A nanobody against glycine cleavage system H protein

The surface this nanobody covers on glycine cleavage system H protein centres on a short loop that carries a valine and a lysine between two strands. An adjacent strand and a helix lie alongside, and acidic side chains are scattered among the hydrophobic ones. All the structures here, and every gain or loss in binding, come from computation and have not been checked by experiment.

The target sequence is: MARVNLFFSKDHEWLRVEGDIAVVGITDYAQHELGDVVYVDLPPVGKELKKGDSGANIESVKAVSDVYAPVSGKIVEVNQNLSNTPVLINQEPFAAGWIFKISMTQTSELQELMDEKKYDEYLKGIAGE

The starting nanobody is: QVQLVESGGGLVQAGGSLRLSCAASGSIISGNAMGWYRQAPGKERELVAAITARDITLYADSVKGRFTISRDNAKNTVYLQMNSLKPEDTAVYYCNFHLNRGGRGIGLYNEYWGKGTPVTVSS

Folding the sequences together gives this model.
Amino acid sequence: MARVNLFFSKDHEWLRVEGDIAVVGITDYAQHELGDVVYVDLPPVGKELKKGDSGANIESVKAVSDVYAPVSGKIVEVNQNLSNTPVLINQEPFAAGWIFKISMTQTSELQELMDEKKYDEYLKGIAGE
Amino acid sequence: QVQLVESGGGLVQAGGSLRLSCAASGSIISGNAMGWYRQAPGKERELVAAITARDITLYADSVKGRFTISRDNAKNTVYLQMNSLKPEDTAVYYCNFHLNRGGRGIGLYNEYWGKGTPVTVSS
Repeated sequence: MARVNLFFSKDHEWLRVEGDIAVVGITDYAQHELGDVVYVDLPPVGKELKKGDSGANIESVKAVSDVYAPVSGKIVEVNQNLSNTPVLINQEPFAAGWIFKISMTQTSELQELMDEKKYDEYLKGIAGE
Repeated sequence: QVQLVESGGGLVQAGGSLRLSCAASGSIISGNAMGWYRQAPGKERELVAAITARDITLYADSVKGRFTISRDNAKNTVYLQMNSLKPEDTAVYYCNFHLNRGGRGIGLYNEYWGKGTPVTVSS
């Protein structure tokens, strides 16, 4: 049974809906592809983002990658623990490794995201290439 | 074609020092992640030190305070200064390079490895 409040982007962000707030991080697949995270550039609280804007930036031993806003809204919280312990993204990507929270301004944008079942199918398509 | 050539390995007495070099050709190293890995017989390859695209350095706990990674962008070369060497540092050391491919997404890099340079630390 797919978790009904959990959504996924094609850019490998996850989004968990908690009321009008979306908690955002990167998926287990994404953290494996990145390798050990060494730095996270967190957005300032109060920043307004449109869907697809860069919200945060991750630097790993392998690459630099943006974390895009899966939905439009305003940053209301960032995970300050990532400043001292960025590997939480690798260790607990869906839990302690969350990155930022958005107060959503266009909740209809959730319809453009994948549920867990669709995301699993999407990953199989990438692996089949 | 990107090529990585390691040098500076060899036999050294415990407590001694070695400086490994990795000269890159076929692409610039500036703005790209590089690292040193090592593999001892019967063990998995492990990260020793990394210098990220934005010049953040990272070290394995076992080498902190003894090893220093650096790079010279003008010479297109990454270095590993290894001081206070121990027999447990004995391994083949590999240079690693991640070339950004650009674009939107995760894992958009090409990965390159050198052939390795053996280091033996005698007691």

Residues are numbered sequentially along each chain, so the nanobody's numbers follow no antibody convention. In the starting model, CDR2 lies against the target's V38, Y39 and the stretch from N57 to V64. The binder's A33, H98 and Y109 gather around the target's K62, while farther out the binder's I106 rests on the helix and its R104 reaches the target's D11. Each step makes one or more replacements in the working design, the best one up to that point.

We begin in CDR2 with T52S, and predicted engagement of the target intensifies. Serine keeps both the contact and the hydrogen bond that threonine makes with the target's E59, so the difference shows up nearby. The binder's R54 gains a salt bridge to E59, and its L58 now touches the target's D36 and V61. Losing the methyl group may let the loop settle more closely. T52S enters the working design.

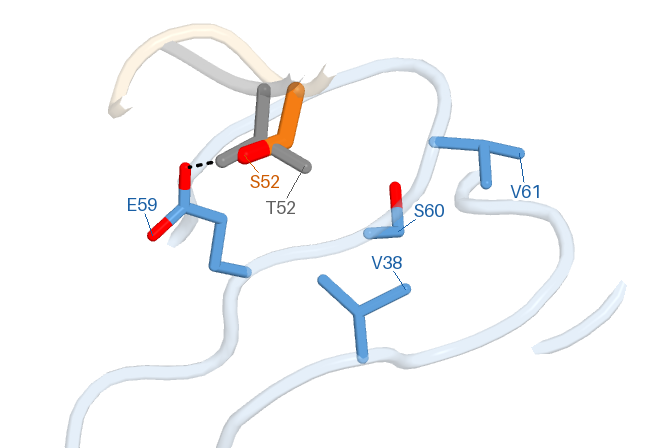
T52S beside target residues V38, E59, S60 and V61, with the old side chain in gray, the new one in orange and the target's residues in blue. Only one of the repeated predictions is pictured each time, with dashes for its possible hydrogen bonds; only those that persist from model to model count as bonds in the text.

Judged against that design, I56R confers better predicted binding. The isoleucine lies against the target's V38 and Y39. Arginine keeps those contacts and adds a salt bridge to E59, while the binder's R54 gives up its own. Position 56 seems well placed for a side chain that can cover a hydrophobic patch with its stem and meet an acid with its tip. We keep it.

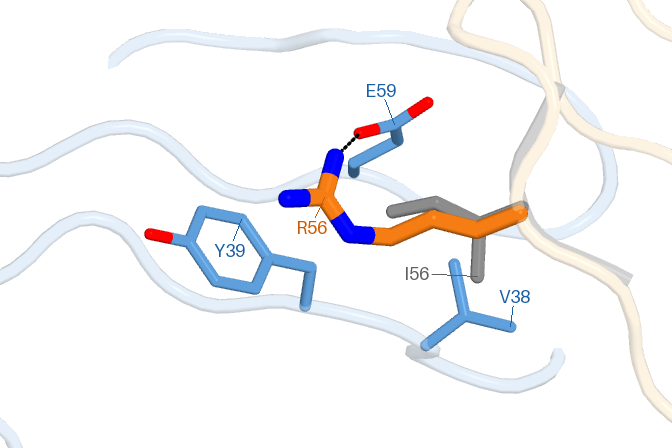
I56R with target residues V38, Y39 and E59.

A33P/Y109R is worth a look because it severely impairs predicted binding. In CDR1, proline still touches the target's K62, as alanine does. In CDR3, arginine reaches the target's A63 but loses the tyrosine's contact with K62 and its hydrogen bond to the backbone of E33. The binder's R54 regains its bridge to E59, but R54, R56 and I106 slip off the target's V64, V38 and H12, respectively. A positive charge near K62 could be unwelcome, or proline could strain the backbone; the pair does not tell us which. Neither is kept.

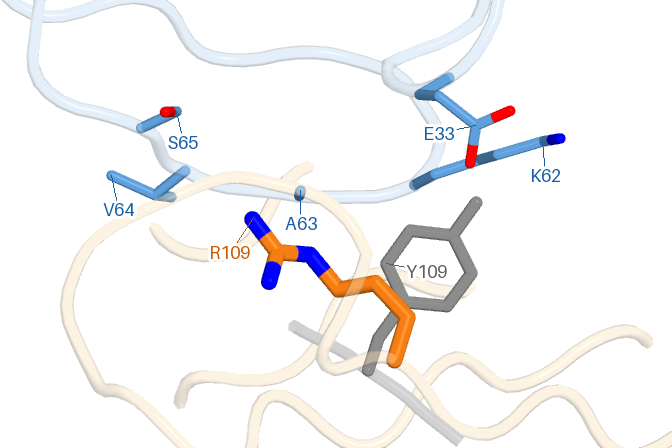
Y109R with target residues E33, K62, A63, V64 and S65.

With A53P/L58F, predicted binding surpasses that of the working design. The binder's A53 only grazes the target, whereas proline sits against A63 and V64. Phenylalanine covers the same target residues as leucine, D36, V38 and V61, and the framework residue L47 comes into contact with V61. Fuller coverage of these small hydrophobic side chains is a plausible cause, perhaps with some stiffening of CDR2, though the credit cannot be divided. Both go forward.

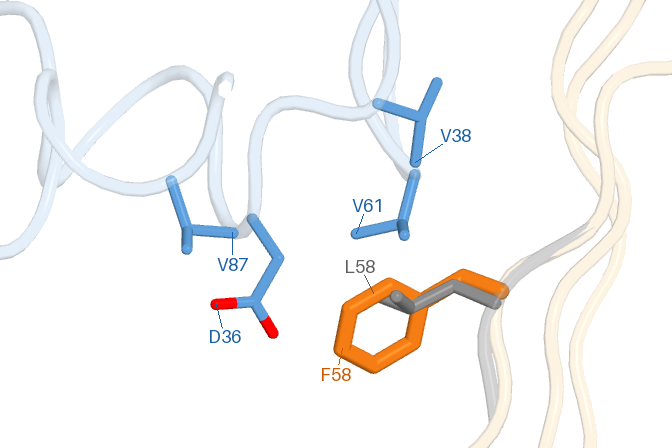
L58F with target residues D36, V38, V61 and V87.

Swapped into the working design, A33Q/P53Q/H98D sharply weakens predicted binding. Beforehand, the binder's A33 and H98 touch the target's K62, and P53 touches A63 and V64. The variant cannot be placed reliably on the target, so there are no new contacts to read. Aspartate might look like a natural partner for the lysine, but any benefit is lost in this combination, possibly because the glutamines crowd places suited to compact residues. All three are dropped.

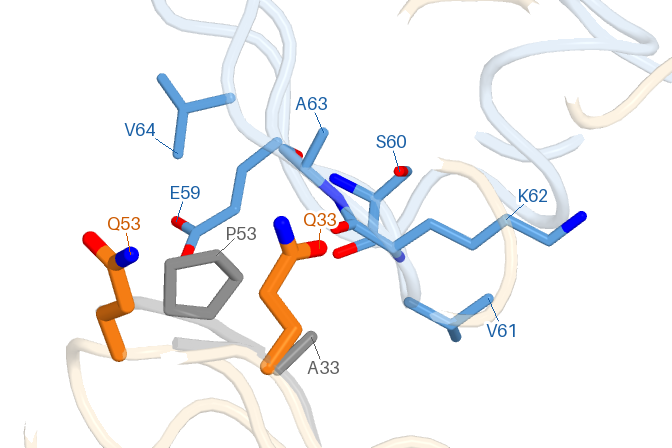
P53Q and A33Q, with the variant laid onto the earlier design's pose, near target residues E59 through V64.

In the R56Y variant, modelled engagement of the target wanes. Tyrosine still lies against the target's V38 and Y39, but the salt bridge from position 56 to E59 is gone. The binder's R54 shifts, leaving V64 to touch Y39 and pair with D41 and E59, while P53 loses A63 and F58 loses V38. The new ion pairs apparently do not repay the looser fit along CDR2, and arginine stays.

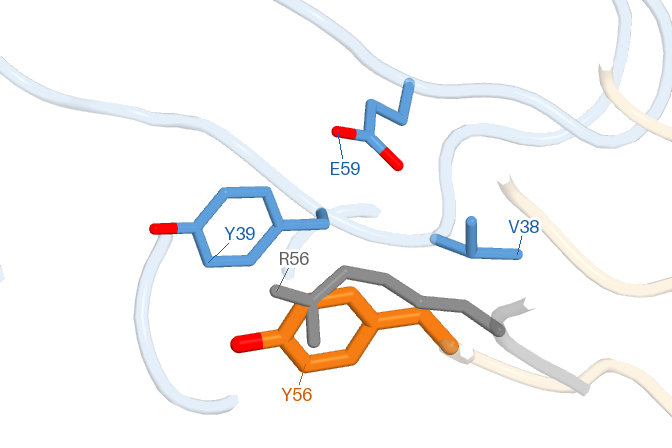
R56Y with target residues V38, Y39 and E59.

Compared with the working design, I28T makes essentially no difference to predicted binding. Neither side chain at this CDR1 position holds a lasting contact with the target, which fits the indifference to a more polar residue. The working design retains isoleucine.

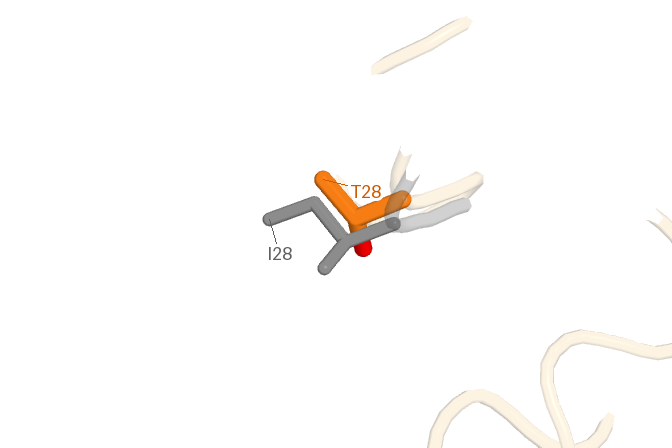
I28T, with no target residue close enough to be drawn.

R104Y, in CDR3, deserves a look because it lowers predicted binding. Arginine forms a salt bridge with the target's D11 and leans on Y68. Tyrosine leaves both and moves to V64, S65 and D66, with hydrogen bonds involving the backbone at S65 and D66. That looks like a respectable set of contacts, but it seems not to make up for the lost charge pair. We set it aside.

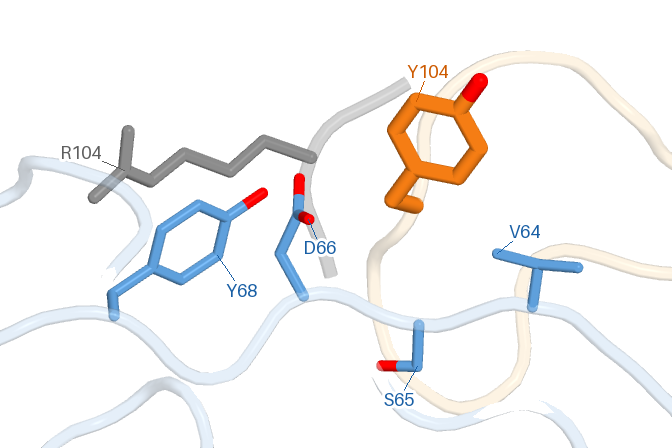
R104Y, with the old binder laid onto the new pose, near target residues V64, S65, D66 and Y68.

Predicted binding by the R104L variant trails far behind that of the working design. Leucine gives up the target's D11 and Y68 and finds no stable partner in their place. Being shorter and uncharged, it presumably can neither span the gap nor answer the acid. It is not kept.

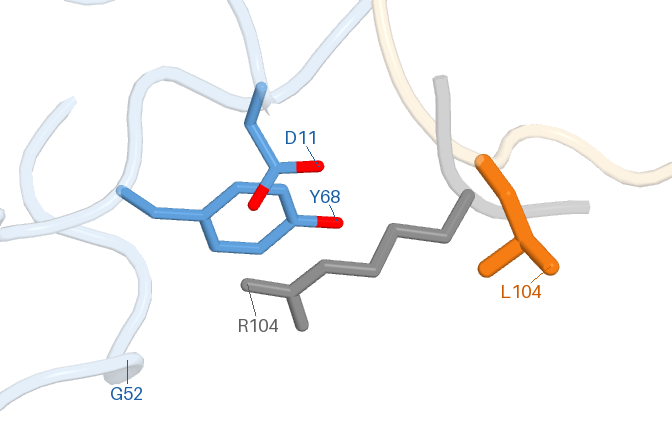
R104L with target residues D11, G52 and Y68.

Introduced at the same position, R104F reduces predicted binding. The ring also abandons D11 and Y68, and settles against the target's H12, A30 and E33. Both aromatics thus find some other surface, which may be why they cost less than leucine. None of the three can form the salt bridge, and R104 remains.

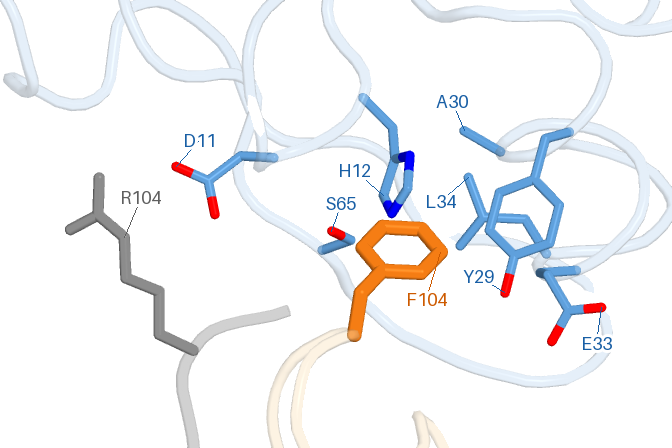
R104F, with the old binder laid onto the new pose, near target residues D11, H12, A30, E33 and L34.

With S52D, predicted engagement of the target falls steeply. Serine is hydrogen-bonded to the target's E59, and with aspartate there the model no longer settles on a dependable arrangement of the complex. The likely reason is that a carboxylate now faces another carboxylate at close range, where both serine and threonine offer a hydroxyl. We stay with serine.

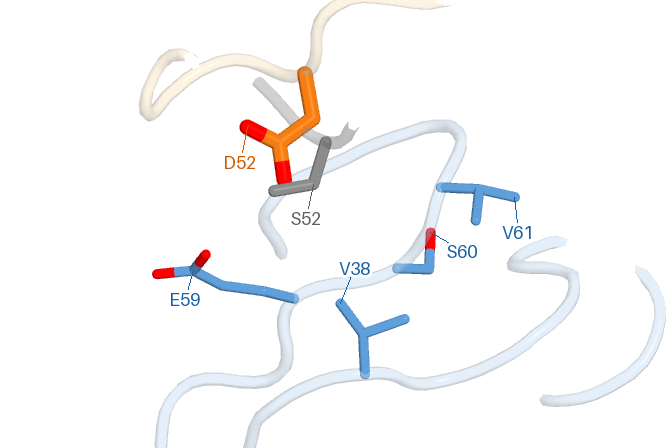
S52D with target residues V38, E59, S60 and V61.

Set against the working design, H98Y/L99K/N100S improves predicted binding. Tyrosine touches the target's K62, as histidine does, and positions 99 and 100 make no persistent contact before or after. A larger ring might cradle the lysine better, or the other replacements might alter the shape of CDR3, but the contacts do not explain the gain. All three are carried forward together.

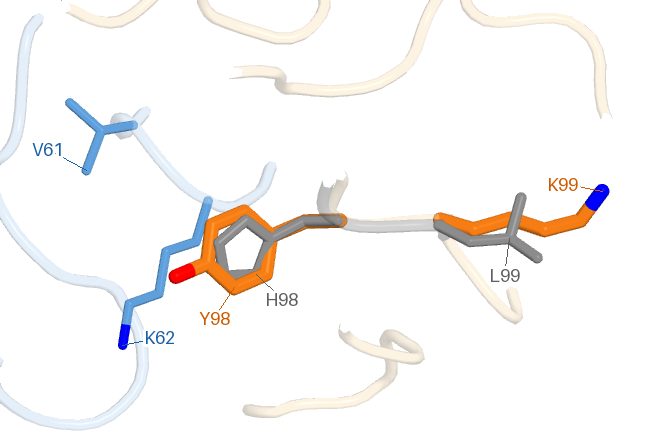
H98Y and L99K with target residues V61 and K62.

P53Y/R56V/F58H merits a look because it greatly diminishes predicted binding. The original residues together cover the target's D36, V38, Y39, E59, A63 and V64, and the variant yields no trustworthy placement. It puts a bulky ring where proline fits, removes the arginine that pairs with E59, and brings a more polar ring to the valines. Any of these could contribute, and none is kept.

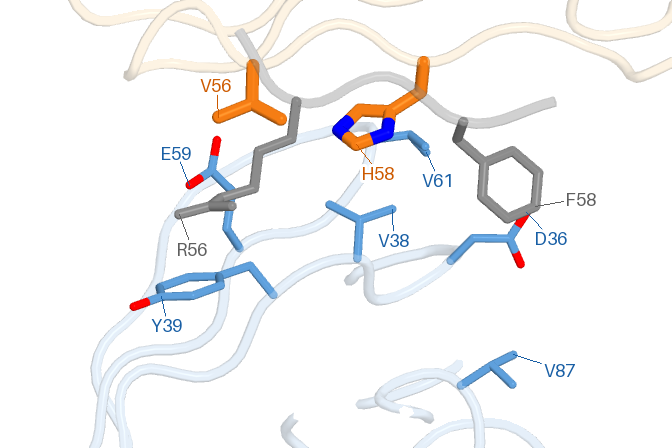
F58H and R56V with target residues D36, V38, Y39, E59, V61 and V87.

Predicted binding by the Y98F variant resembles that of the working design. Either ring lies against the target's K62, so the tyrosine hydroxyl appears dispensable. With nothing clearly gained, Y98 stays.

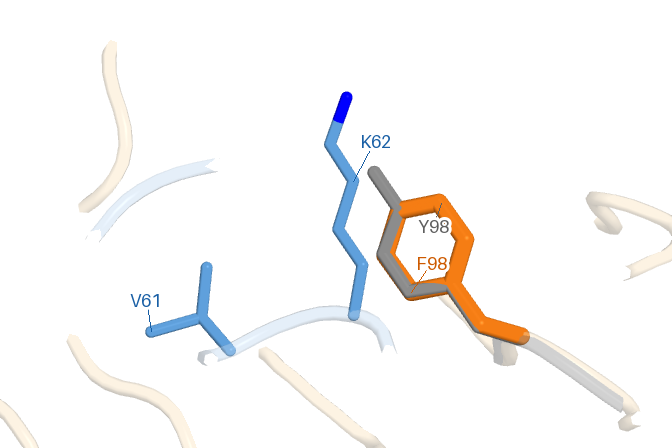
Y98F with target residues V61 and K62.

Placed in the working design, F58Y leaves predicted binding about where it is. Tyrosine preserves the contacts with the target's D36, V38 and V61 and adds a hydrogen bond to D36. That bond may do little more than replace those the two groups would make with water. We retain phenylalanine.

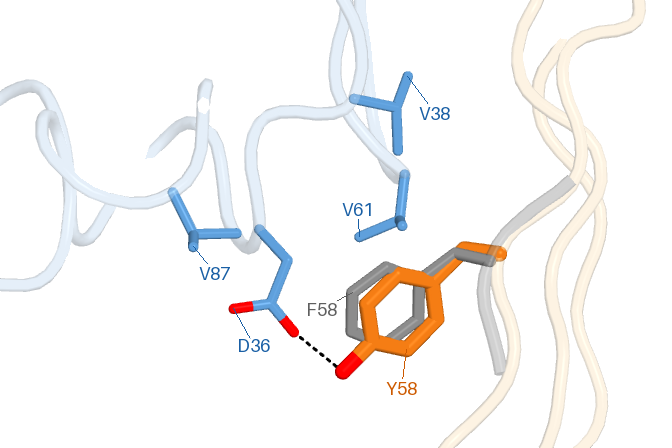
F58Y with target residues D36, V38, V61 and V87.

For R56F, computed engagement of the target weakens. Phenylalanine touches the same target residues as arginine, V38, Y39 and E59, but cannot form the salt bridge. The binder's R54 picks up that bridge, and R104 gains a closer contact with D11, without restoring the loss. Taken with isoleucine and tyrosine, this suggests that the charge is most useful when position 56 supplies it. R56 is retained.

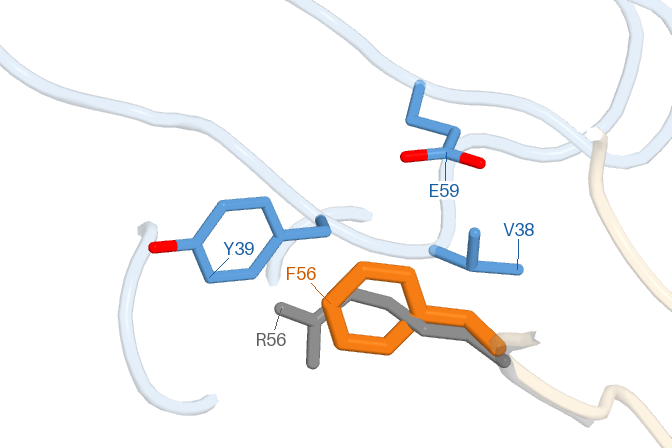
R56F with target residues V38, Y39 and E59.

The best design overall carries T52S/A53P/I56R/L58F/H98Y/L99K/N100S. It is predicted to bind far better than the starting nanobody, and its interface is modelled with confidence.

Its sequence is: QVQLVESGGGLVQAGGSLRLSCAASGSIISGNAMGWYRQAPGKERELVAAISPRDRTFYADSVKGRFTISRDNAKNTVYLQMNSLKPEDTAVYYCNFYKSRGGRGIGLYNEYWGKGTPVTVSS

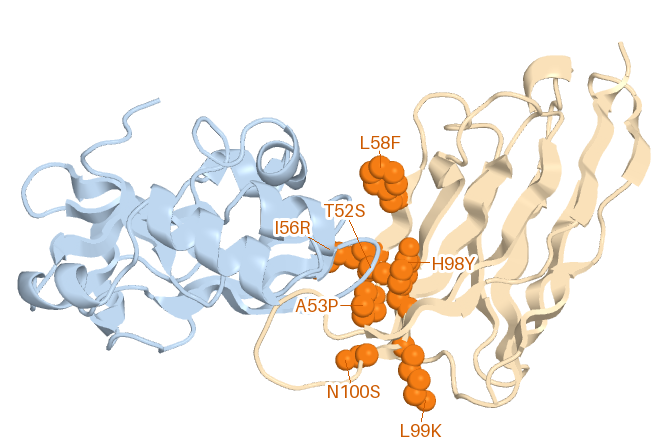
The whole final complex, with the target in pale blue, the binder in pale orange and the side chains that differ from the start as orange spheres.

What the predictions favor on this target is close cover for its hydrophobic side chains, with arginines placed to meet its acids. The target's E59 is best served by a small hydroxyl at binder position 52 and an arginine at 56, which also lies across V38 and Y39, while the binder's R54 hydrogen-bonds to N57 and E59. Phenylalanine or tyrosine at 58 covers the target's V38 and V61, and the proline introduced with the phenylalanine, at 53, fits against A63 and V64. Around the target's K62, the favored design has alanine at 33, tyrosine at 109 and an aromatic ring at 98, whose hydroxyl is optional. At the edge, the binder's I106 rests on the helix, and position 104 wants arginine for the target's D11.

The predictions argue against an acid at 52 and against trading the arginine at 56 or 104 for a hydrophobic or aromatic residue, even one that finds new contacts. Larger residues at 33 and 53 and the loss of Y109 also call for caution, although these appear only in combination with other replacements.